Side-chain replacements in a minibinder against a Halomonas phasin

The target is a phasin family protein from Halomonas, with this sequence: MQDNMMDAFNAQTKQMFEPMRKINSLMLNNMEKMTQYQLEAMKRYSQMGTERIRSATEIQDAESLRDFGTKQAEMMNELSQQMQEDARVMSEMSLQFKSEMEKMFSEAGQQMSEQAKAATKGEQPAKASSQSSRKS

The starting minibinder has this sequence: SLSEQYEREAEELAKQVPEAGRKLVKKVREGGPIKEVKALPIEYATLFHAWFITAHQALFAKAFEEYERRVFGN

Co-folded model of the target and the binder:
């Protein structure tokens, strides 16, 4: 009696863990994508910023001062567009991941329902000891 | 939270960048020796860079915090 309840508990617990492992792997992969995007963006912005500071340190006459101002304005427009794109890309990654998670939860629910039906009918293929068991 | 900390730092820098830019433009319009105005472009570029980096760090921190909330609940 108690051995059958422990077996059922262990099987149900394992069925819960299999989908959770897949979901955890998906979460880590998405975090890696978001992290890689952040690192690449910060590298681009750091290089652009240090170039602007270097340009400022090299100003020596009115011409180089005007060139600094012109190129600064051009970069400000480019950076504004890049910030909007970064926000869009990060949002898109989050939505795509949410969609994939919802799909995995739906598939896990179907799989658990199918395994529960098989266990009720006594058709568990992996456990020979439970096969001879008590079909009620 | 980390995003709130970066946002506050970015807001402080956001006040300083336009001020430095306005000082630069005013000095350029007034003219004068390059030696007397040369520090203003450096101040502006340094503050702009700090502001932009901090604002972008806030954006990324917020995205990670919202991902964490959606995945782990609460």

All structures and binding effects described here come from computation, and none from measurement.

The first step is V37->S, in the binder's second helix. Bearing this replacement, the binder is predicted to bind far less strongly than the starting design. Binder V37 has no consistent contact with the target, yet with serine there the complex cannot be modelled with confidence. Contacts do not explain the loss; valine may instead support the binder's own fold. The starting design remains the parent sequence, the one on which the next replacement is made.

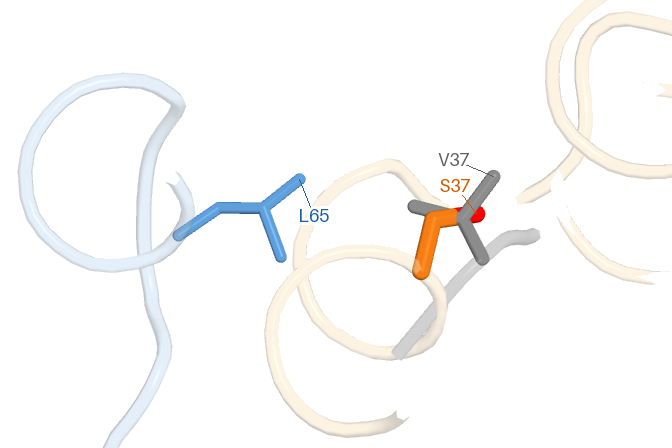
V37->S overlaid on the parent's pose near target L65, with the old side chain in gray, the new one in orange and the target in blue. Here and below, any dashes link polar atoms that lie close in one sampled model; the text follows the consensus of the predictions, so the two can differ.

The next step is F52->I, and this variant is expected to show far stronger binding than the parent sequence. Binder F52 lies against target Y45, L79 and M83, while isoleucine keeps Y45 and L79. Around it, binder F48 gains target R52, binder W51 gains target L79, and binder H49 moves from target S46 to T50. Binder A45 loses target F68, and binder H56 loses its hydrogen bond to target Y45. A smaller hydrophobic side chain plausibly lets the neighbouring part of the helix sit better, outweighing these losses. I52 is carried forward.

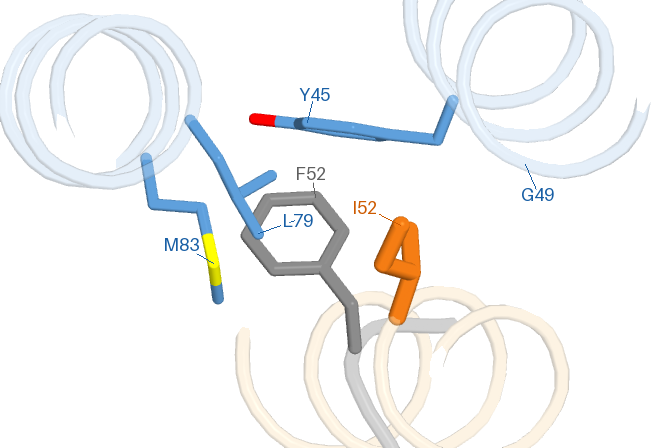
F52->I with target Y45, G49, L79 and M83.

Compared with this new parent sequence, H56->N is computed to be far worse. Binder H56 rests against target M42 and Y45, and the asparagine variant has no reliable placement on the target. A polar amide is probably a poor partner for a methionine and an aromatic ring, since it must shed water without being sure of hydrogen bonds in return.

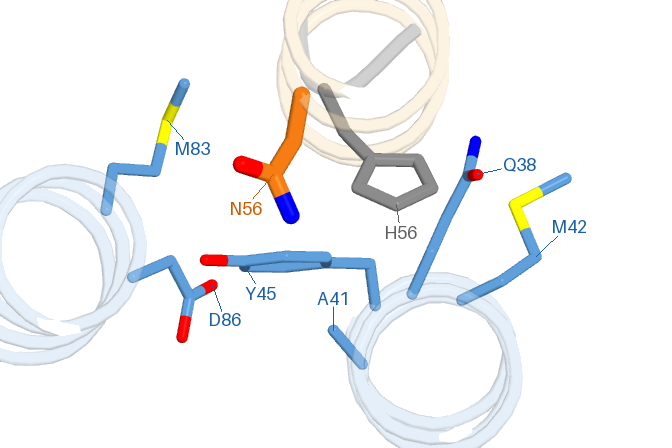
H56->N overlaid on the parent's pose, among target residues including M42, Y45 and D86.

The expected effect of P41->Y on affinity is strongly detrimental. Binder P41, early in the second helix, nestles against target I59 and F68. With tyrosine, no dependable complex emerges. Proline offers a compact nonpolar surface, and the likely problem is that a large ring does not fit the same space.

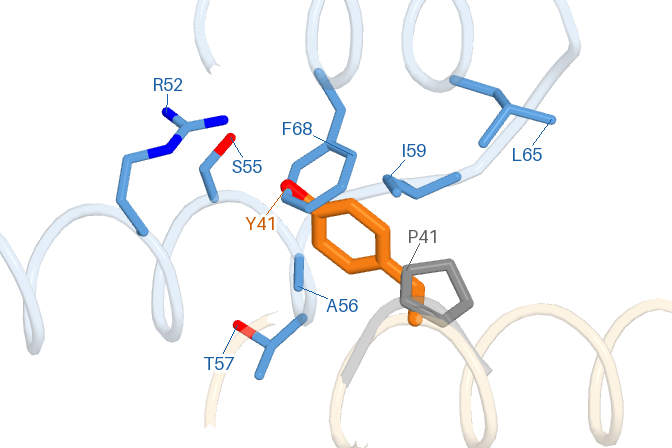
P41->Y overlaid on the parent's pose, with target A56, I59, L65 and F68 among the residues shown.

With Y44->L, the binder is predicted to bind less strongly than the parent sequence. Binder Y44 spans target F68 and Q72, whereas leucine reaches only F68. Binder W51 picks up target M76, but binder H49 and F60 lose target T50 and D86, respectively. The length and flat face of tyrosine seem to cover this patch better than a shorter, branched chain does, so Y44 stays.

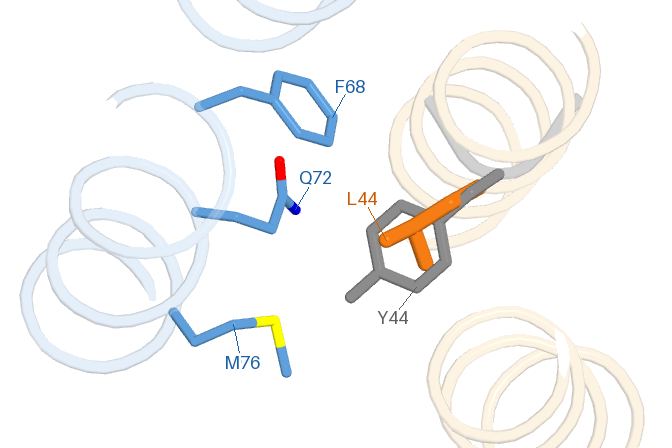
Y44->L with target F68, Q72 and M76.

Farther along the same helix, the F64->M variant is expected to bind more weakly than the parent sequence. Binder F64 touches target M34, T35 and M90, linking segments that lie far apart in the target's sequence. Methionine retains only M34. Binder F60 also loses target Y37 and A41, and binder L59 trades target M83 for M90. A flexible hydrophobic chain appears to fill this site less fully than the ring.

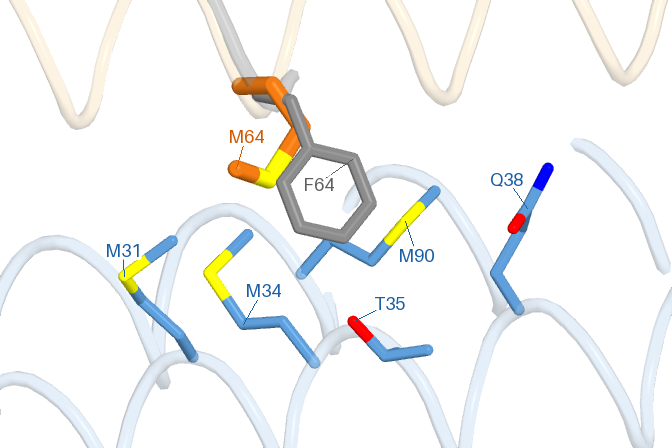
F64->M with target M31, M34, T35, Q38 and M90.

At the same position, F64->H ranks far worse than the parent sequence in the predictions. Where phenylalanine meets target M34, T35 and M90, histidine yields no trustworthy binding arrangement. Histidine is also a flat ring, but smaller and much more polar, which suggests that this methionine-rich patch needs nonpolar surface as well as a suitable shape.

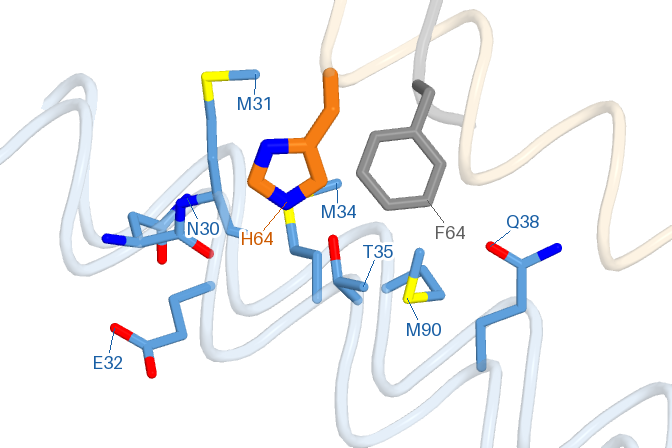
F64->H overlaid on the parent's pose, near target residues including M34, T35 and M90.

For Y67->L, the modelled effect on affinity is detrimental. Binder Y67 hydrogen-bonds to the backbone of target M27 and lies against target N30, M31, M34, S94 and F97. Leucine keeps M34, S94 and F97 but gives up the hydrogen bond, N30 and M31, while binder L59 loses target M83 and D86. Leucine may lack the reach to span the site, and this step does not separate that from the loss of the hydroxyl.

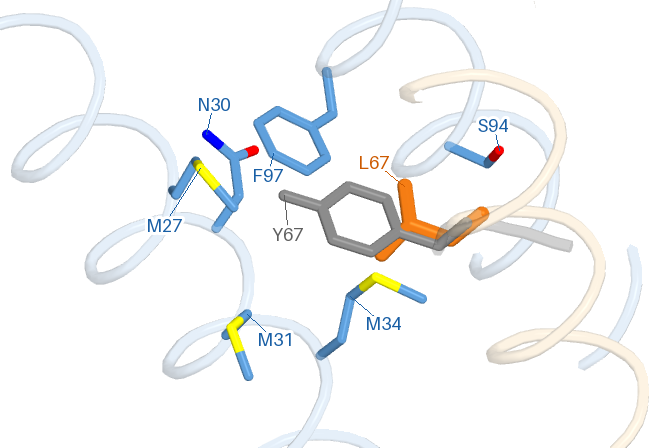
Y67->L with target M27, N30, M31, M34, S94 and F97.

Carrying P41->K, the binder is expected to bind far less strongly than the parent sequence. Lysine leaves proline's partners, target I59 and F68, and touches target T57 instead. Binder I42 loses target A56 and T57, and binder I34 loses target D61. In the binder's first helix, V17 and P18 now meet target M76, and L24 meets target I59. These changes suggest that the binder shifts because the original site cannot house a long, charged side chain.

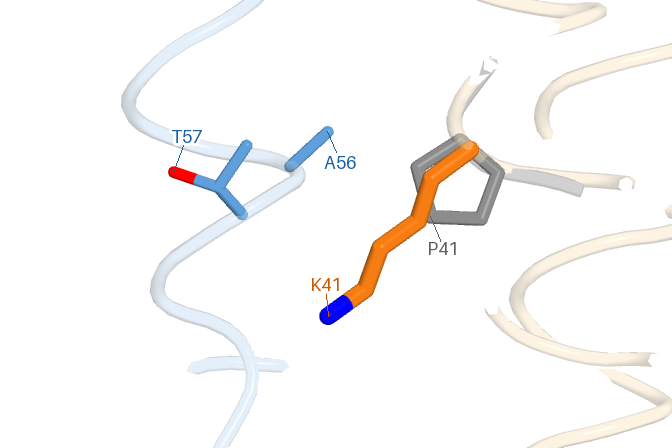
P41->K with target A56 and T57, the parent binder overlaid on the variant's pose.

The P41->M variant is predicted to show far weaker binding than the parent sequence. Methionine could in principle suit target I59 and F68, which proline contacts, but the variant's position on the target is uncertain. With aromatic, charged and flexible nonpolar replacements all faring badly, proline's compactness or its effect on the backbone probably matters beyond hydrophobicity alone.

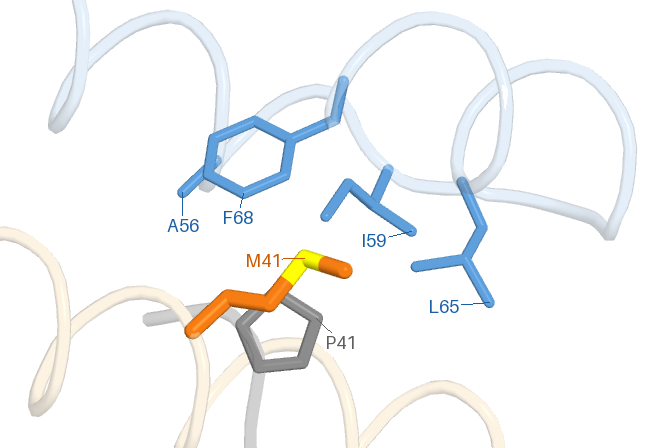
P41->M with target A56, I59, L65 and F68.

Set against the parent sequence, L59->V is computed to be worse. Binder L59 reaches target M83, D86 and A87, while valine makes no lasting contact, and binder H49 loses target T50. Valine is a carbon shorter and branches next to the backbone, so it likely falls short of the target and is less comfortable in a helix.

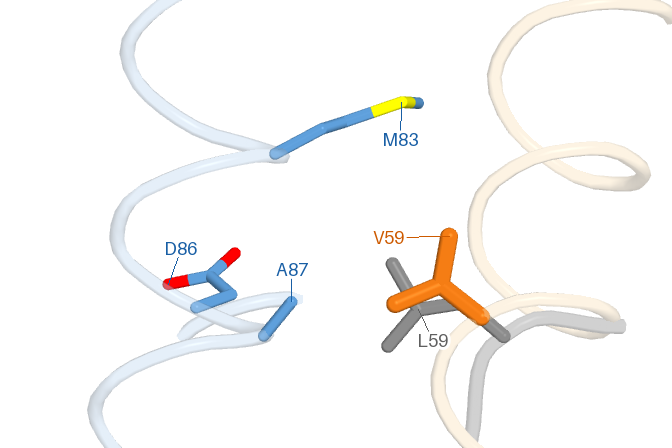
L59->V with target M83, D86 and A87.

The predicted effect of F60->L on affinity is a large loss. Binder F60 sits among target Y37, Q38, A41, D86 and M90, of which leucine keeps only Q38. Its neighbours suffer too: binder L59 loses target D86 and A87, and binder F64 loses target M34. The ring appears to anchor this stretch of helix by filling a space too broad for leucine.

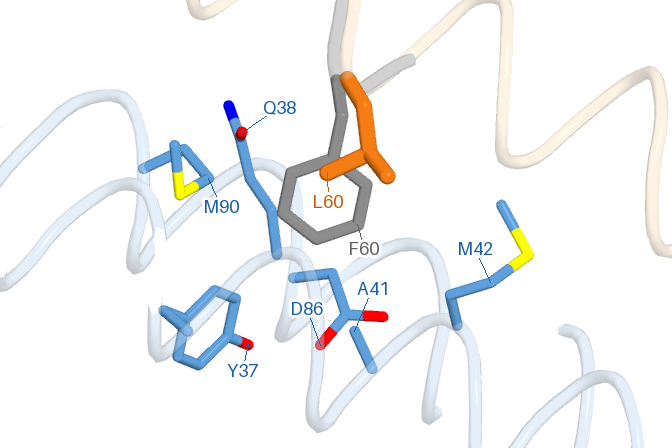
F60->L with target Y37, Q38, A41, M42, D86 and M90.

Bearing both W51->I and H56->I, the binder is predicted to bind far less strongly than the parent sequence. In the parent, binder W51 touches target L79, and binder H56 touches target M42 and Y45. The variant gives no reliable complex in which to read new contacts. Losing tryptophan's broad surface or crowding position 56 with a branched side chain could each be responsible.

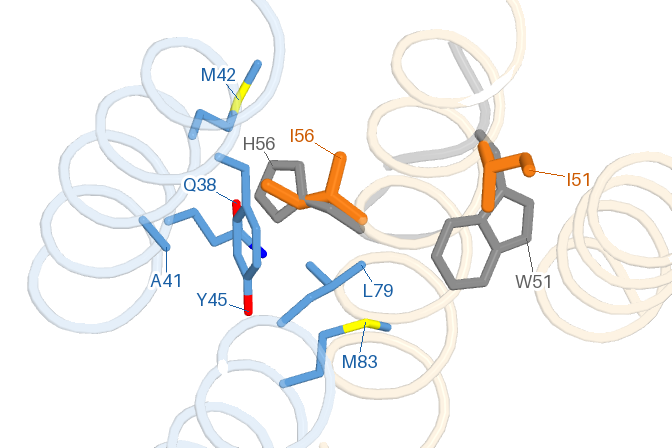
W51->I and H56->I, with target M42, Y45, L79 and M83 among the residues shown.

The variant combining I52->V and L59->G is expected to bind more weakly than the parent sequence. Binder V52 keeps the contacts with target Y45 and L79, but glycine has no side chain to replace leucine against target M83, D86 and A87. Among other shifts, binder F60 exchanges target Y37 and A41 for M34. The result agrees with the earlier cost of shortening L59, and glycine can loosen a helix, though the valine may also contribute.

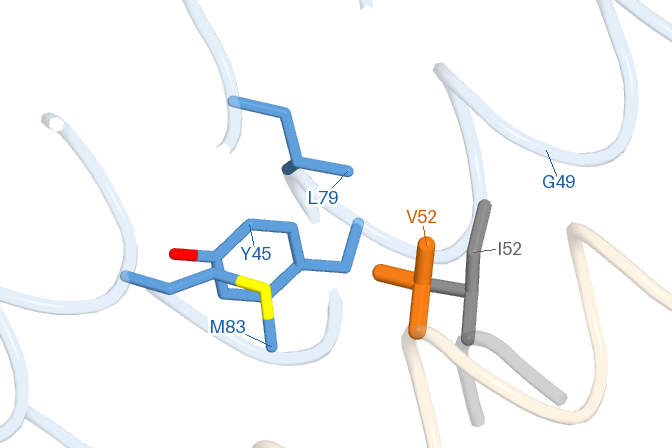
I52->V with target Y45, G49, L79 and M83.

Relative to the parent sequence, F48->Y is modelled as far worse. Binder F48 is surrounded by target R52, Q72, M75, M76 and L79, and tyrosine holds only M76 and L79. Binder H49 slips from target T50 to S46, and binder L59 loses target D86. As the only addition is a hydroxyl, the site probably has no room or no polar partner for it at the tip of the ring.

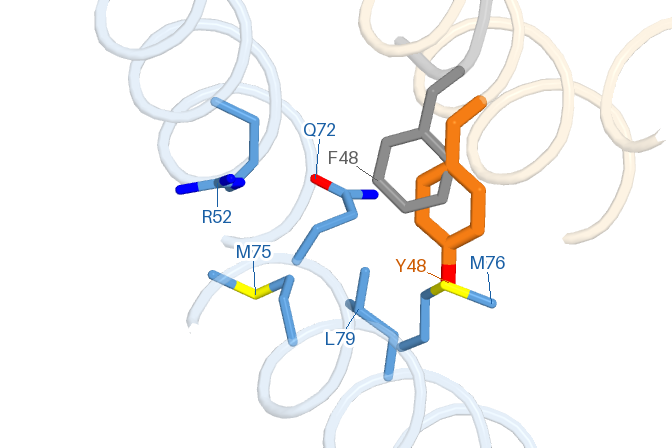
F48->Y with target R52, Q72, M75, M76 and L79.

Together, F64->Y and V71->L have a detrimental effect on predicted affinity. Binder Y64 keeps target M34 and forms hydrogen bonds to the side chain and backbone of target T35, but loses target M90. Binder L71 keeps valine's contacts with target M27 and M101 and loses target F97. The new hydrogen bonds apparently do not repay the lost nonpolar packing, although the cost cannot be assigned to either replacement alone.

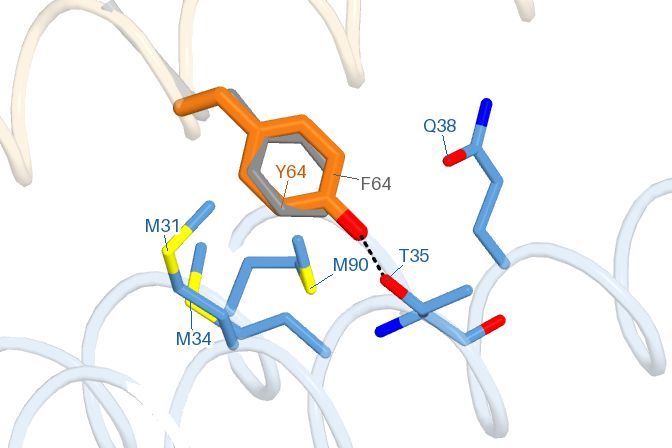
F64->Y with target M31, M34, T35, Q38 and M90.

With H56->A and R70->E, the binder is predicted to bind more strongly than the parent sequence. Alanine preserves the contacts with target M42 and Y45, and binder F60 now reaches M42 as well. Binder R70 lies against target L95, whereas glutamate only grazes target K98, and binder F72 loses target M27. Small, nonpolar and helix-favoring, alanine may fit where polar asparagine, and perhaps bulkier isoleucine, do not. Glutamate may add some attraction to the lysine. Neither replacement is tested alone, and both are carried forward into the parent sequence.

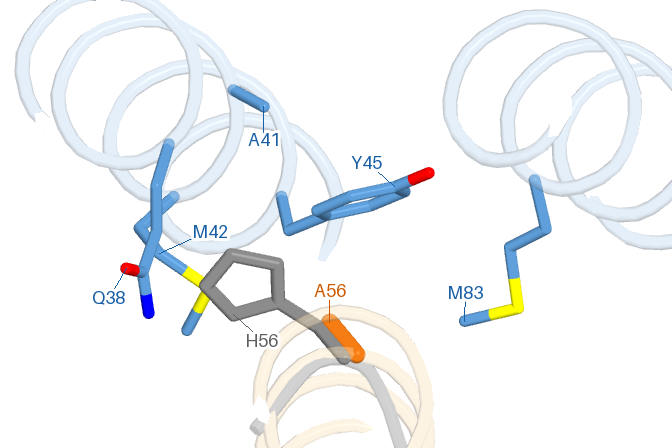
H56->A with target Q38, A41, M42, Y45 and M83.

The variant with A45->Q and F64->V is expected to show far weaker binding than this updated parent sequence. Binder A45 sits against target I53, and binder F64 against target M34, T35 and M90; after the replacements, no convincing bound arrangement remains. Glutamine may crowd a close nonpolar contact, and valine may leave the ring's site underfilled, but their shares are unknown.

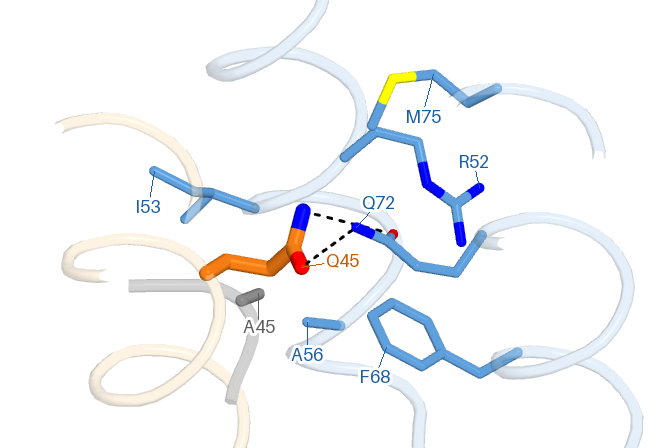
A45->Q with target R52, I53, A56, F68, Q72 and M75.

Compared with the parent sequence, Y67->M is computed to be about equivalent. Methionine keeps target M31, M34 and F97 but loses target N30, S94 and M27, including the backbone hydrogen bond. Binder E70 meanwhile settles against target K98. The hydrogen bond therefore looks dispensable. Methionine reaches target M31 where leucine does not, which may explain their different outcomes, though they are tested in different parent sequences. Y67 is retained.

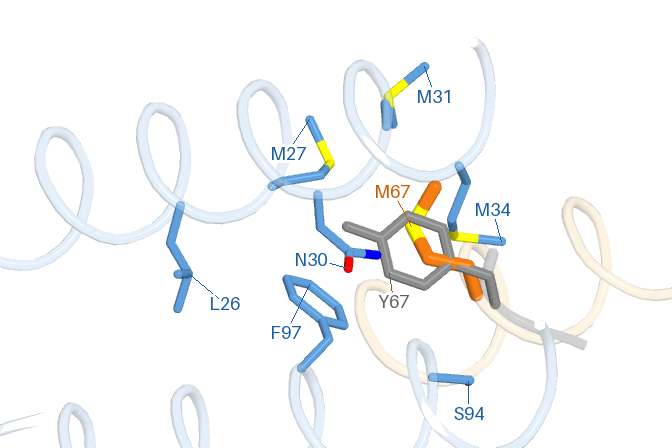
Y67->M, with target M27, M31, M34 and F97 among the residues shown.

The best design of the series carries F52->I, H56->A and R70->E, and is predicted to bind far better than the start, with a confidently modelled interface. Its sequence is: SLSEQYEREAEELAKQVPEAGRKLVKKVREGGPIKEVKALPIEYATLFHAWIITAAQALFAKAFEEYEREVFGN

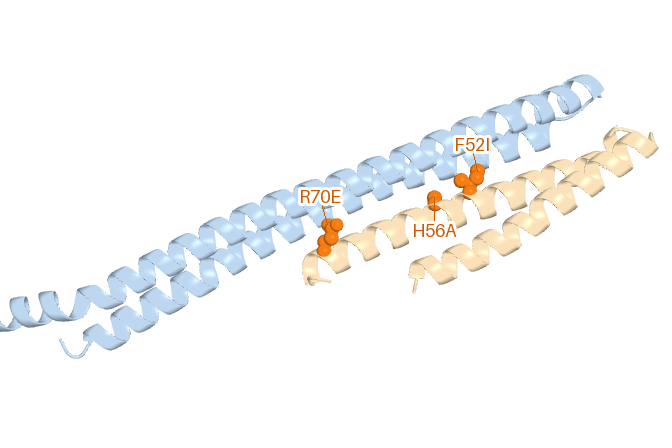
The whole final complex, with the target in pale blue, the binder in pale orange and the side chains that differ from the start as orange spheres.

The predictions favor a binder that lays a long, largely nonpolar helical face along this target's methionine-rich helices. Phenylalanines carry much of the interface: binder F48 against target M75, M76 and L79, binder F60 against target Y37, A41 and M90, and binder F64 against target M34, T35 and M90. Supporting positions appear to need reach, supplied by tyrosine at binder position 44, leucine at 59, and tyrosine or methionine at 67. Elsewhere, compact side chains are favored: proline at 41, isoleucine over phenylalanine at 52, and alanine at 56, the last supported only in combination with glutamate at 70.

The predictions argue against enlarging binder P41, shortening binder L59, putting asparagine at 56, or exchanging the anchoring phenylalanines for smaller or more polar side chains. Added hydrogen bonds bring no predicted gain in the variant where they come with lost packing. Binder V37 is also worth keeping, since a residue with no regular target contact can still matter greatly to predicted binding.